Side-chain changes in a nanobody against a Rhizopus SAM domain-containing protein

The helical site on this Rhizopus SAM domain-containing protein mixes hydrophobic side chains with charged and polar ones. A binder must cover the former without stranding the latter away from water. All structures and outcomes here are model predictions, and real binding may differ.

Target sequence: MEEEFCCNCDSYSKHYEFEGKKQIEVFLDIHDLSQYYDTFINEGFDRILSLLDITESDLISLNVKRGHRRLLQRAIATVRGVPVSTPIIILPY

Starting nanobody: EVQLVESGGGLVQAGGSLRLSCVASGIPLNFGMQAWYRQPPGNERDWVATILDENTLYADSVKGRFTVSRDNAKNTLYLQMNSLEPEDTATYYCWDLKRDIWGQGTLVTVSS

Folding the sequences together gives this model.
Amino acid sequence: MEEEFCCNCDSYSKHYEFEGKKQIEVFLDIHDLSQYYDTFINEGFDRILSLLDITESDLISLNVKRGHRRLLQRAIATVRGVPVSTPIIILPY
Amino acid sequence: EVQLVESGGGLVQAGGSLRLSCVASGIPLNFGMQAWYRQPPGNERDWVATILDENTLYADSVKGRFTVSRDNAKNTLYLQMNSLEPEDTATYYCWDLKRDIWGQGTLVTVSS
């Protein structure tokens, strides 16, 4: 009985999209980077796994300020398990 | 194999407390981002709380009542729920960023 509500929801696929966007929103909020939310969503960075693969080149093209790029890159490294004692290497591309 | 298993749900009186657990196997939770979501009966899944490394963030509806925490030695995520209200009735799910996976959920029912 309870399973039928999820299966019959016309917005079922939109639920998973909403959850992905919420995860992006929370990730940015934690790091005080919410100003970039619309920019990231509009460019299709609306799943947390795709945001984790964002490159320096992507961030430059999206006009993310240099210091904010470093903050985001450190945050991504942290969630991937890289210790804070390990320097972040920023690739030019 | 990678999975998350929630436990600790049940029936509790309004004003009561409950602690949910989410045990991860096949993937370490340390340093990561995990969250609790809930799905009230017949409704959409709502965000509840997130832990990212040392930082926590909460939905307004649960601030001051719920606490998310992680025990890295036990590879377990917790949700301490205090001052429970009937509107907290839902199936609670844990989520992990690293593999983008969800647990199967644990039902919490808060009676008035």

Numbering is sequential along each chain rather than by an antibody scheme. Every change is in the nanobody, and each trial is compared with the baseline, the best design so far.

1. The change p.Phe31Leu replaces a CDR1 residue that grazes target Thr78, Val79 and Gly81. Predicted affinity is about the same, and the baseline stays. Leucine rests on Gly81, while binder Asp53 loses target Thr78, possibly an even trade.

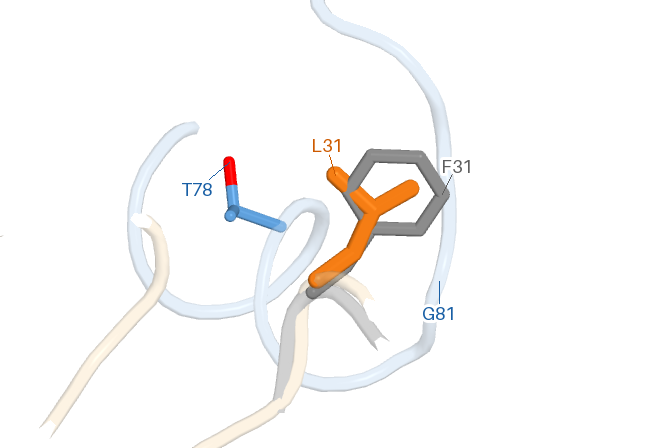
p.Phe31Leu near target Thr78 and Gly81, with the old side chain gray, the new one orange and target residues blue. These views use one predicted model apiece and draw its polar contacts as dashes; the text counts only contacts that most of the models share.

2. In CDR2, p.Leu57Phe alters a residue lying against target Val26 and Asp29. This is computed to be unfavorable. No reliable pose emerges, so poor accommodation of the rigid ring is only a guess.

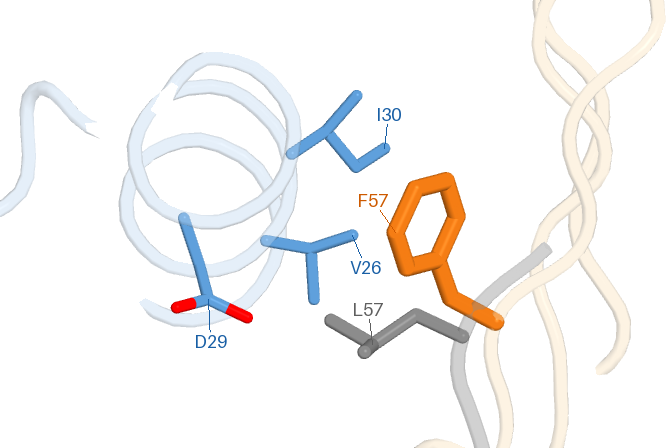
p.Leu57Phe with target Val26, Asp29 and Ile30.

3. The CDR3 changes p.Leu97Tyr and p.Asp100Ile come together. Leu97 contacts target Ile48, Leu52 and Val79, and Asp100 contacts target Leu49. Predicted affinity is lower. The placement is uncertain; tyrosine may be too large, but neither change is isolated.

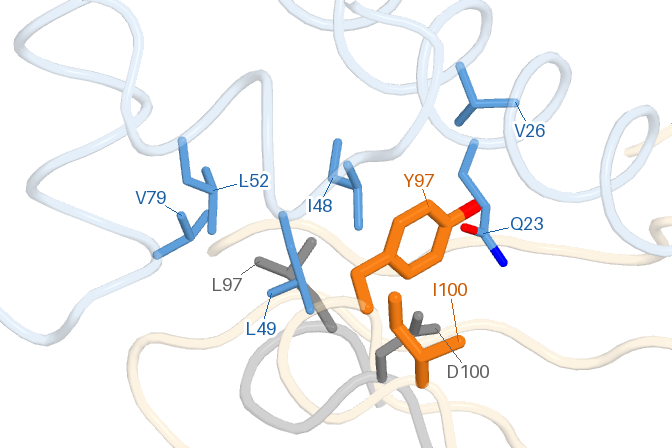
p.Leu97Tyr and p.Asp100Ile overlaid on the baseline pose, near target Ile48, Leu49, Leu52 and Val79.

4. Next, p.Leu57Ile accompanies p.Trp95Tyr in CDR3. Leu57 meets target Val26 and Asp29, and Trp95 meets target Gln23 and Ile48. The pair is computed to be unfavorable, and no dependable structure is available to explain why.

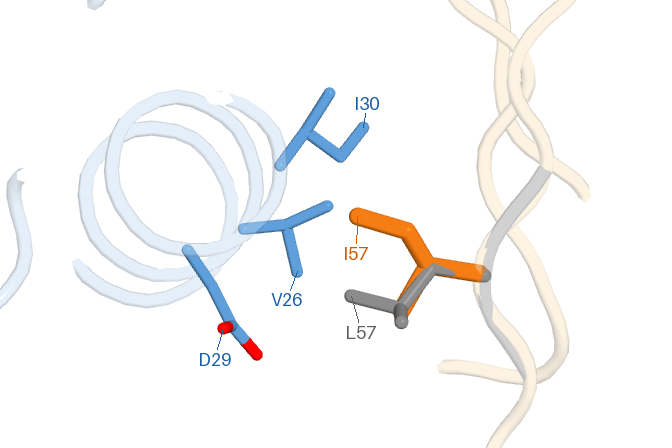
p.Leu57Ile overlaid on the baseline pose, beside target Val26, Asp29 and Ile30.

5. With p.Leu97Asp, an acid replaces the leucine against target Ile48, Leu52 and Val79. Predicted affinity is much higher, and this becomes the baseline. Aspartate keeps only Ile48, while binder Phe31 gains target Arg80 and binder Met33 gains target Gln23. A smaller side chain may let CDR1 settle closer.

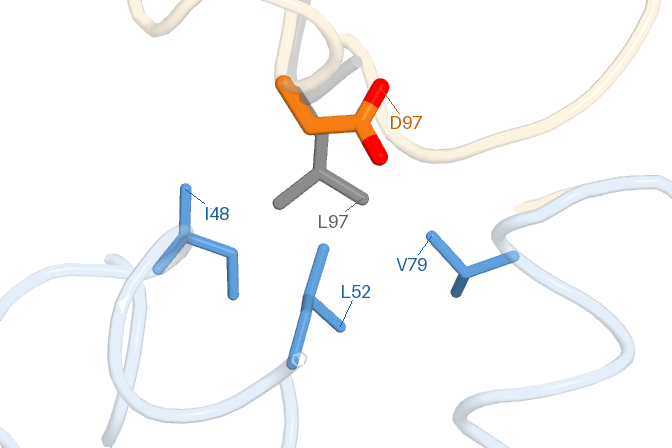
p.Leu97Asp with target Ile48, Leu52 and Val79.

6. This trial combines p.Met33His in CDR1 with p.Thr50Phe in CDR2. Met33 lies on target Gln23 and Phe27, and Thr50 on target Val26. The result is computed to be strongly unfavorable. The pose is unreliable, though either ring could crowd this central patch.

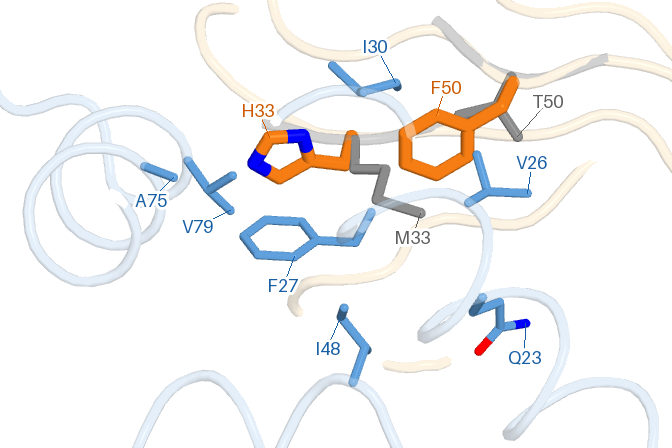
p.Met33His and p.Thr50Phe overlaid on the baseline pose, near target Gln23, Val26 and Phe27.

7. The changes are p.Leu57Val and p.Asp100Asn. Leu57 now contacts target Val26, Asp29 and Ile30, and Asp100 contacts target Leu49. Predicted affinity is much lower. Valine misses Asp29, and asparagine only brushes target Gln23 and Leu49. Shorter reach or the lost charge could be responsible.

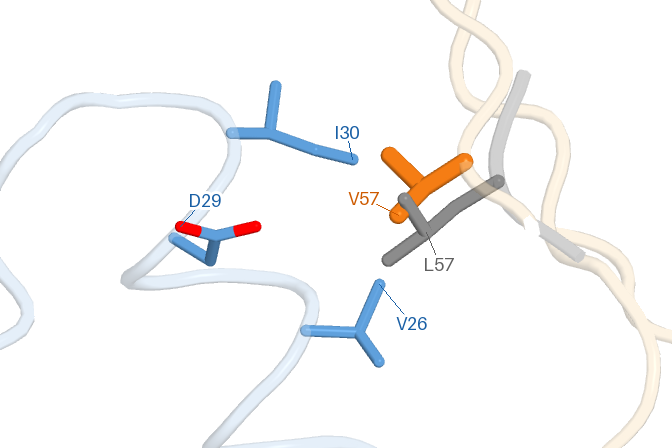
p.Leu57Val with target Val26, Asp29 and Ile30.

8. In CDR2, p.Asn55Lys joins p.Leu57Lys. Asn55 touches target Ile30, and Leu57 spans target Val26, Asp29 and Ile30. The pair is computed to be favorable and is carried forward. Both lysines retain those contacts, Lys57 forms a salt bridge with Asp29, and binder Met33 reaches target Ile48. Lysine plausibly suits this mixed surface by offering a hydrocarbon stem and a charged tip.

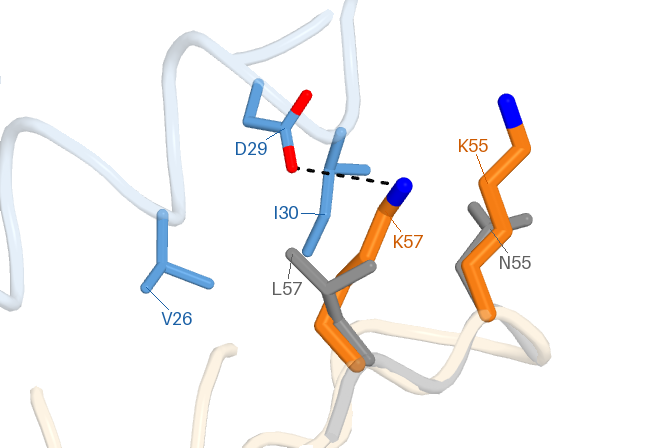
p.Asn55Lys and p.Leu57Lys with target Val26, Asp29 and Ile30.

9. Here p.Gly32Ser in CDR1 is paired with p.Asp100Gln. Gly32 skims target Thr78 and Val79, while Asp100 rests on target Leu49. Predicted affinity is far lower. Glutamine keeps Leu49 and serine skims Val79, but binder Phe31 and Met33 lose target Arg80 and Gln23, respectively. Binder Tyr37 also loses its hydrogen bond to the target Glu19 backbone. Either change might disturb the overall fit.

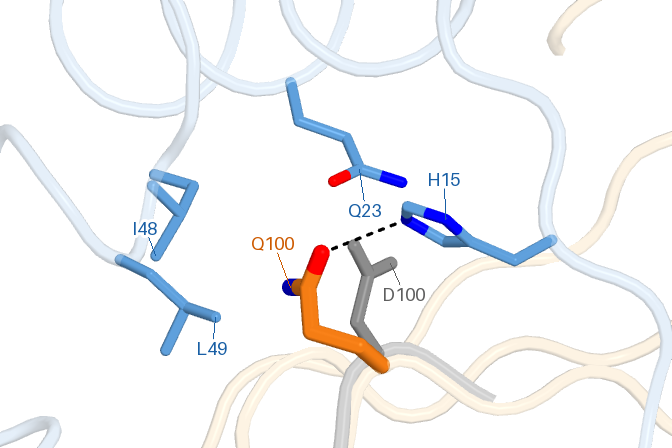
p.Asp100Gln near target Gln23, Ile48 and Leu49, with the old binder overlaid on the new pose.

10. Alone, p.Trp95Tyr shrinks the ring contacting target Gln23 and Ile48. The change is computed to be neutral and is not retained. Tyrosine keeps only Gln23 and the pose shifts. Binder Tyr37 hydrogen-bonds to Gln23, perhaps offsetting the contacts that binder Phe31 and Arg45 lose. This casts suspicion on p.Leu57Ile in trial 4, although the baseline differed.

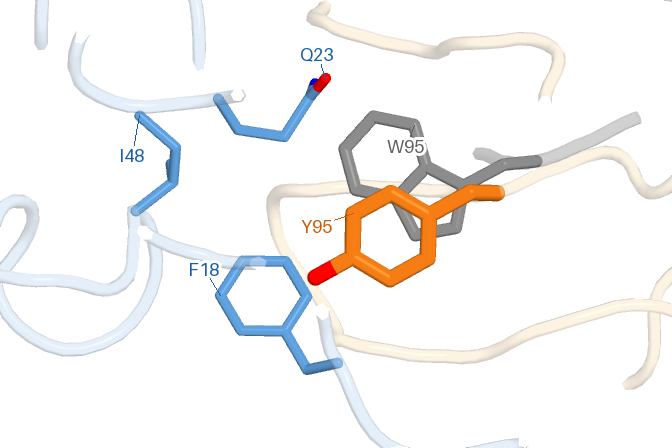
p.Trp95Tyr with target Phe18, Gln23 and Ile48.

11. The change p.Met33Lys puts a charge where methionine contacts target Gln23, Phe27 and Ile48. It is computed to be highly unfavorable. No trustworthy pose results, but burying a charge in this largely nonpolar patch is a likely cost.

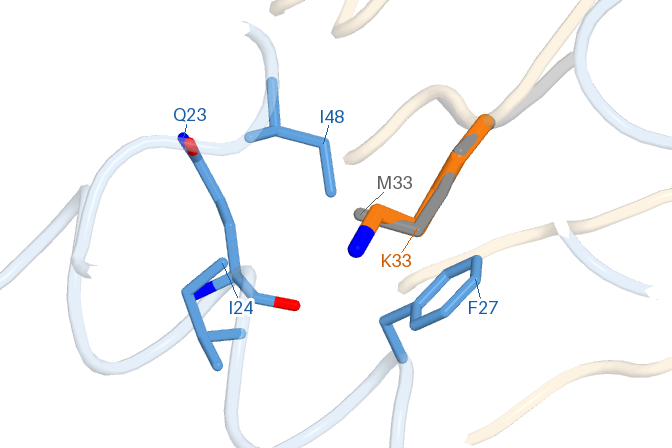
p.Met33Lys overlaid on the baseline pose, among target Gln23, Ile24, Phe27 and Ile48.

12. Both p.Phe31Trp and p.Gly32Ala add bulk to CDR1. Phe31 lies against target Arg80 and Gly81, and Gly32 grazes target Thr78 and Val79. Predicted affinity is lower. Tryptophan only brushes Thr78, alanine only brushes Val79, and binder Asp97 leaves target Ile48. The enlarged loop may seat poorly.

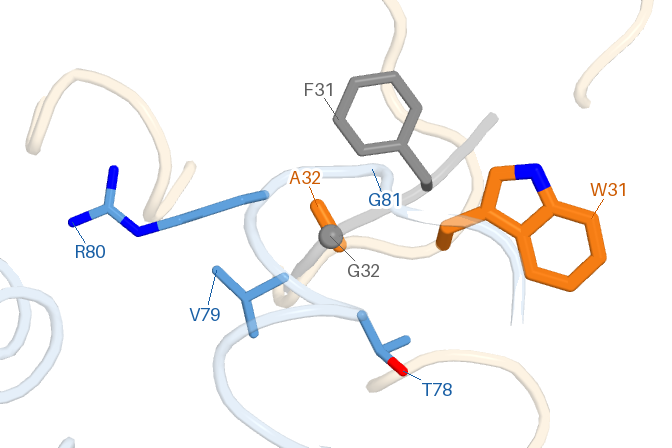
p.Phe31Trp and p.Gly32Ala with target Thr78, Val79, Arg80 and Gly81.

13. Together, p.Phe31Asn and p.Gly32Phe move the ring along by one position. Phe31 contacts target Arg80 and Gly81, and Gly32 lightly touches target Thr78 and Val79. The pair is computed to be very unfavorable. Asparagine makes little contact, while Phe32 meets Val79 and Arg80. Binder Arg45 gains a salt bridge to target Glu19, but binder Tyr37 loses that residue and Met33 loses target Gln23, suggesting a disturbed fit.

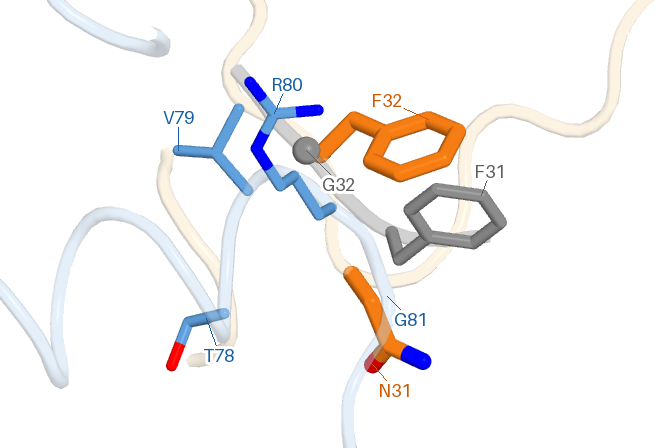
p.Phe31Asn and p.Gly32Phe with target Thr78, Val79, Arg80 and Gly81.

14. This trial couples p.Phe31Gly with p.Met33Phe. Phe31 rests on target Arg80 and Gly81, and Met33 on target Gln23, Phe27 and Ile48. Predicted affinity is lower. Phe33 keeps methionine's partners and adds target Val79, but glycine gives up Arg80 and Gly81, which may be the greater effect.

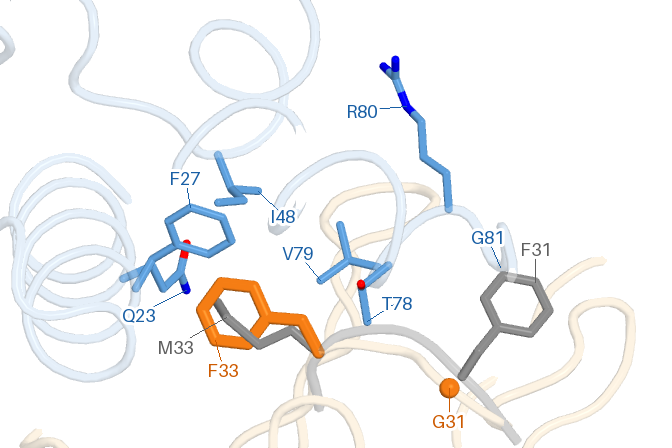
p.Phe31Gly and p.Met33Phe with target Gln23, Phe27, Ile48, Val79, Arg80 and Gly81.

15. By itself, p.Phe31Gly removes the ring from target Arg80 and Gly81. This is computed to be unfavorable. Glycine merely skims target Thr78 and Val79, and the hydrogen bond from binder Tyr37 to the target Glu19 backbone disappears. Losing the ring could therefore account for trial 14.

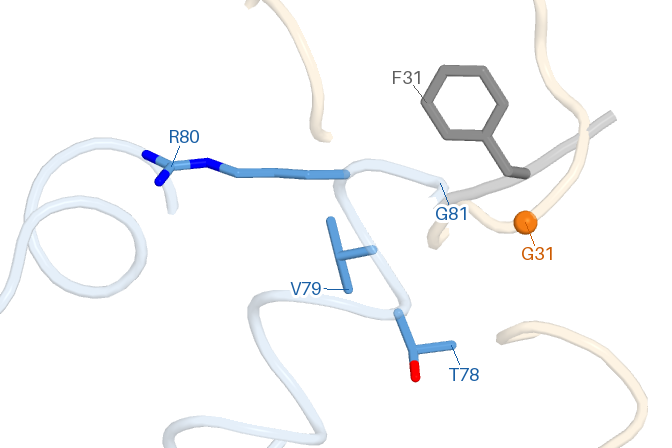
p.Phe31Gly with target Thr78, Val79, Arg80 and Gly81.

16. The change p.Lys55Ser shortens a CDR2 residue touching target Ile30. Predicted affinity is essentially unchanged, and the baseline keeps lysine. Serine still meets Ile30, although binder Met33 and Asp97 lose target Ile48. This points to Lys57 as the likelier contributor in trial 8.

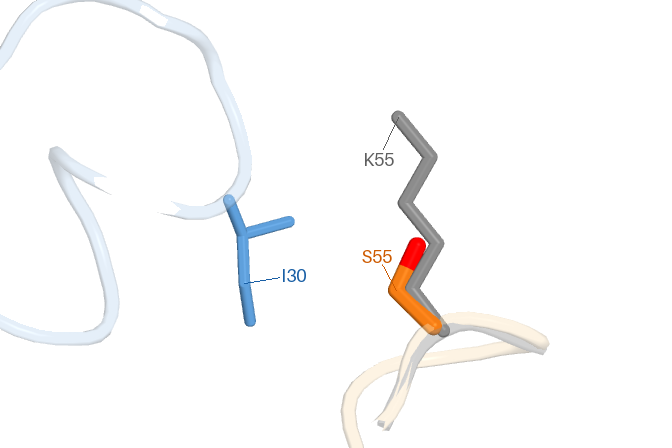
p.Lys55Ser with target Ile30.

17. With p.Gly32Tyr, a ring replaces the glycine that grazes target Thr78 and Val79. Predicted affinity is lower. Tyrosine contacts Val79 and target Gly81, but binder Phe31 loses Gly81 and Arg80, and binder Asp97 loses target Ile48. The new ring appears to displace its neighbor.

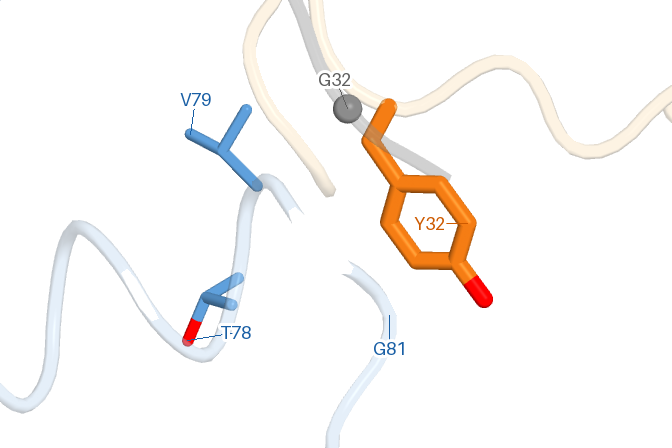
p.Gly32Tyr with target Thr78, Val79 and Gly81.

18. Here p.Phe31Gly accompanies p.Lys57Ala. Phe31 contacts target Arg80 and Gly81, while Lys57 lies along target Val26, Asp29 and Ile30 and forms the Asp29 salt bridge. The combination is computed to be unfavorable. Glycine makes scant contact and alanine keeps only Ile30. Because p.Phe31Gly alone gives a similar result, the value of the salt bridge remains unresolved.

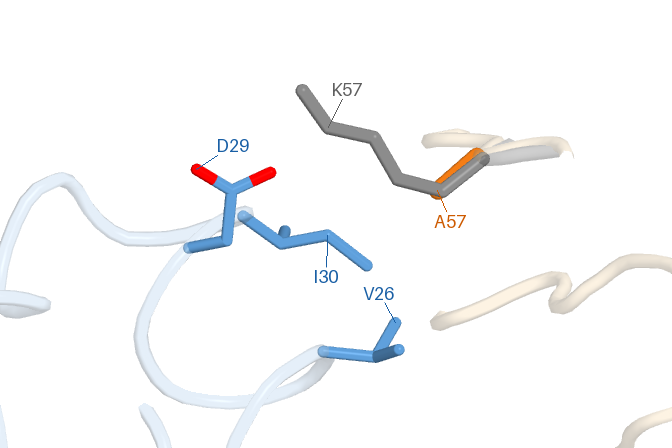
p.Lys57Ala with target Val26, Asp29 and Ile30.

19. In CDR3, p.Asp97Ala is combined with p.Lys98Arg. Asp97 contacts target Ile48, and Lys98 only brushes target Leu49. Predicted affinity is higher, and both changes are retained. Alanine keeps Ile48, while arginine lies against target Arg80 and hydrogen-bonds to its backbone. Binder Phe31 loses Arg80 and Gly81, Met33 trades target Gln23 for Val79, and Asp100 gains Ile48. The new hydrogen bond may help, as may removing an acid from nonpolar surroundings, but the two effects are not separated.

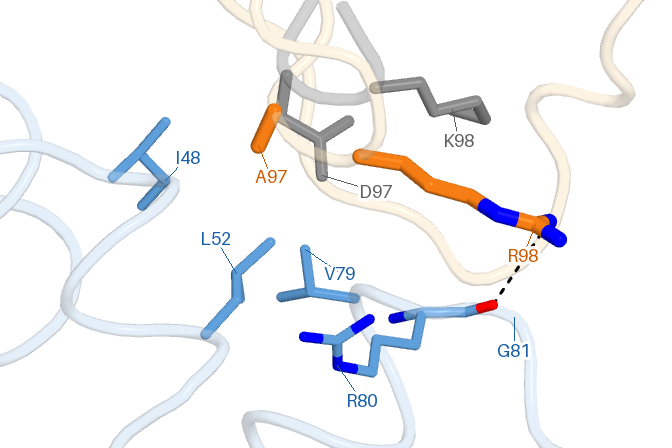
p.Asp97Ala and p.Lys98Arg with target Ile48, Leu52, Val79, Arg80 and Gly81.

The design from trial 19 is the best overall, carrying p.Asn55Lys, p.Leu57Lys, p.Leu97Ala and p.Lys98Arg. Its interface is modelled with confidence, and its predicted affinity is much higher than at the start.

Final nanobody: EVQLVESGGGLVQAGGSLRLSCVASGIPLNFGMQAWYRQPPGNERDWVATILDEKTKYADSVKGRFTVSRDNAKNTLYLQMNSLEPEDTATYYCWDARRDIWGQGTLVTVSS

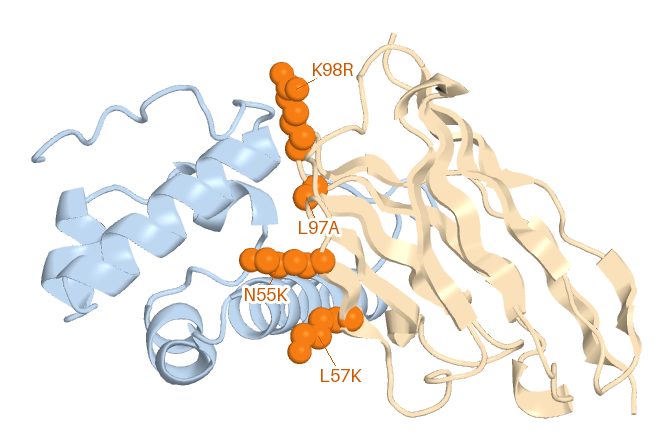
The final complex, with the target pale blue, the binder pale orange and side chains that differ from the start as orange spheres.

The predictions favor uncharged coverage of target Val26, Phe27, Ile30, Ile48 and Val79, supplied by binder Met33, Trp47, Thr50, Leu52 and Trp95, with tyrosine tolerated at 95. Framework Tyr37, Arg45 and Trp102 surround target Glu19. Position 97 does best with a small side chain beside target Ile48. At the edges, the favored designs place lysine at 57 opposite target Asp29 and arginine at 98 against the target Arg80 backbone, while 55 accepts serine or lysine.

The predictions argue against lysine at 33, phenylalanine at 57 and glycine at 31, although the Phe31 contacts fade in the final design. Gly32 and Asp100 are best left in place, since every variant replacing either is computed to be unfavorable, mostly in combination with another change.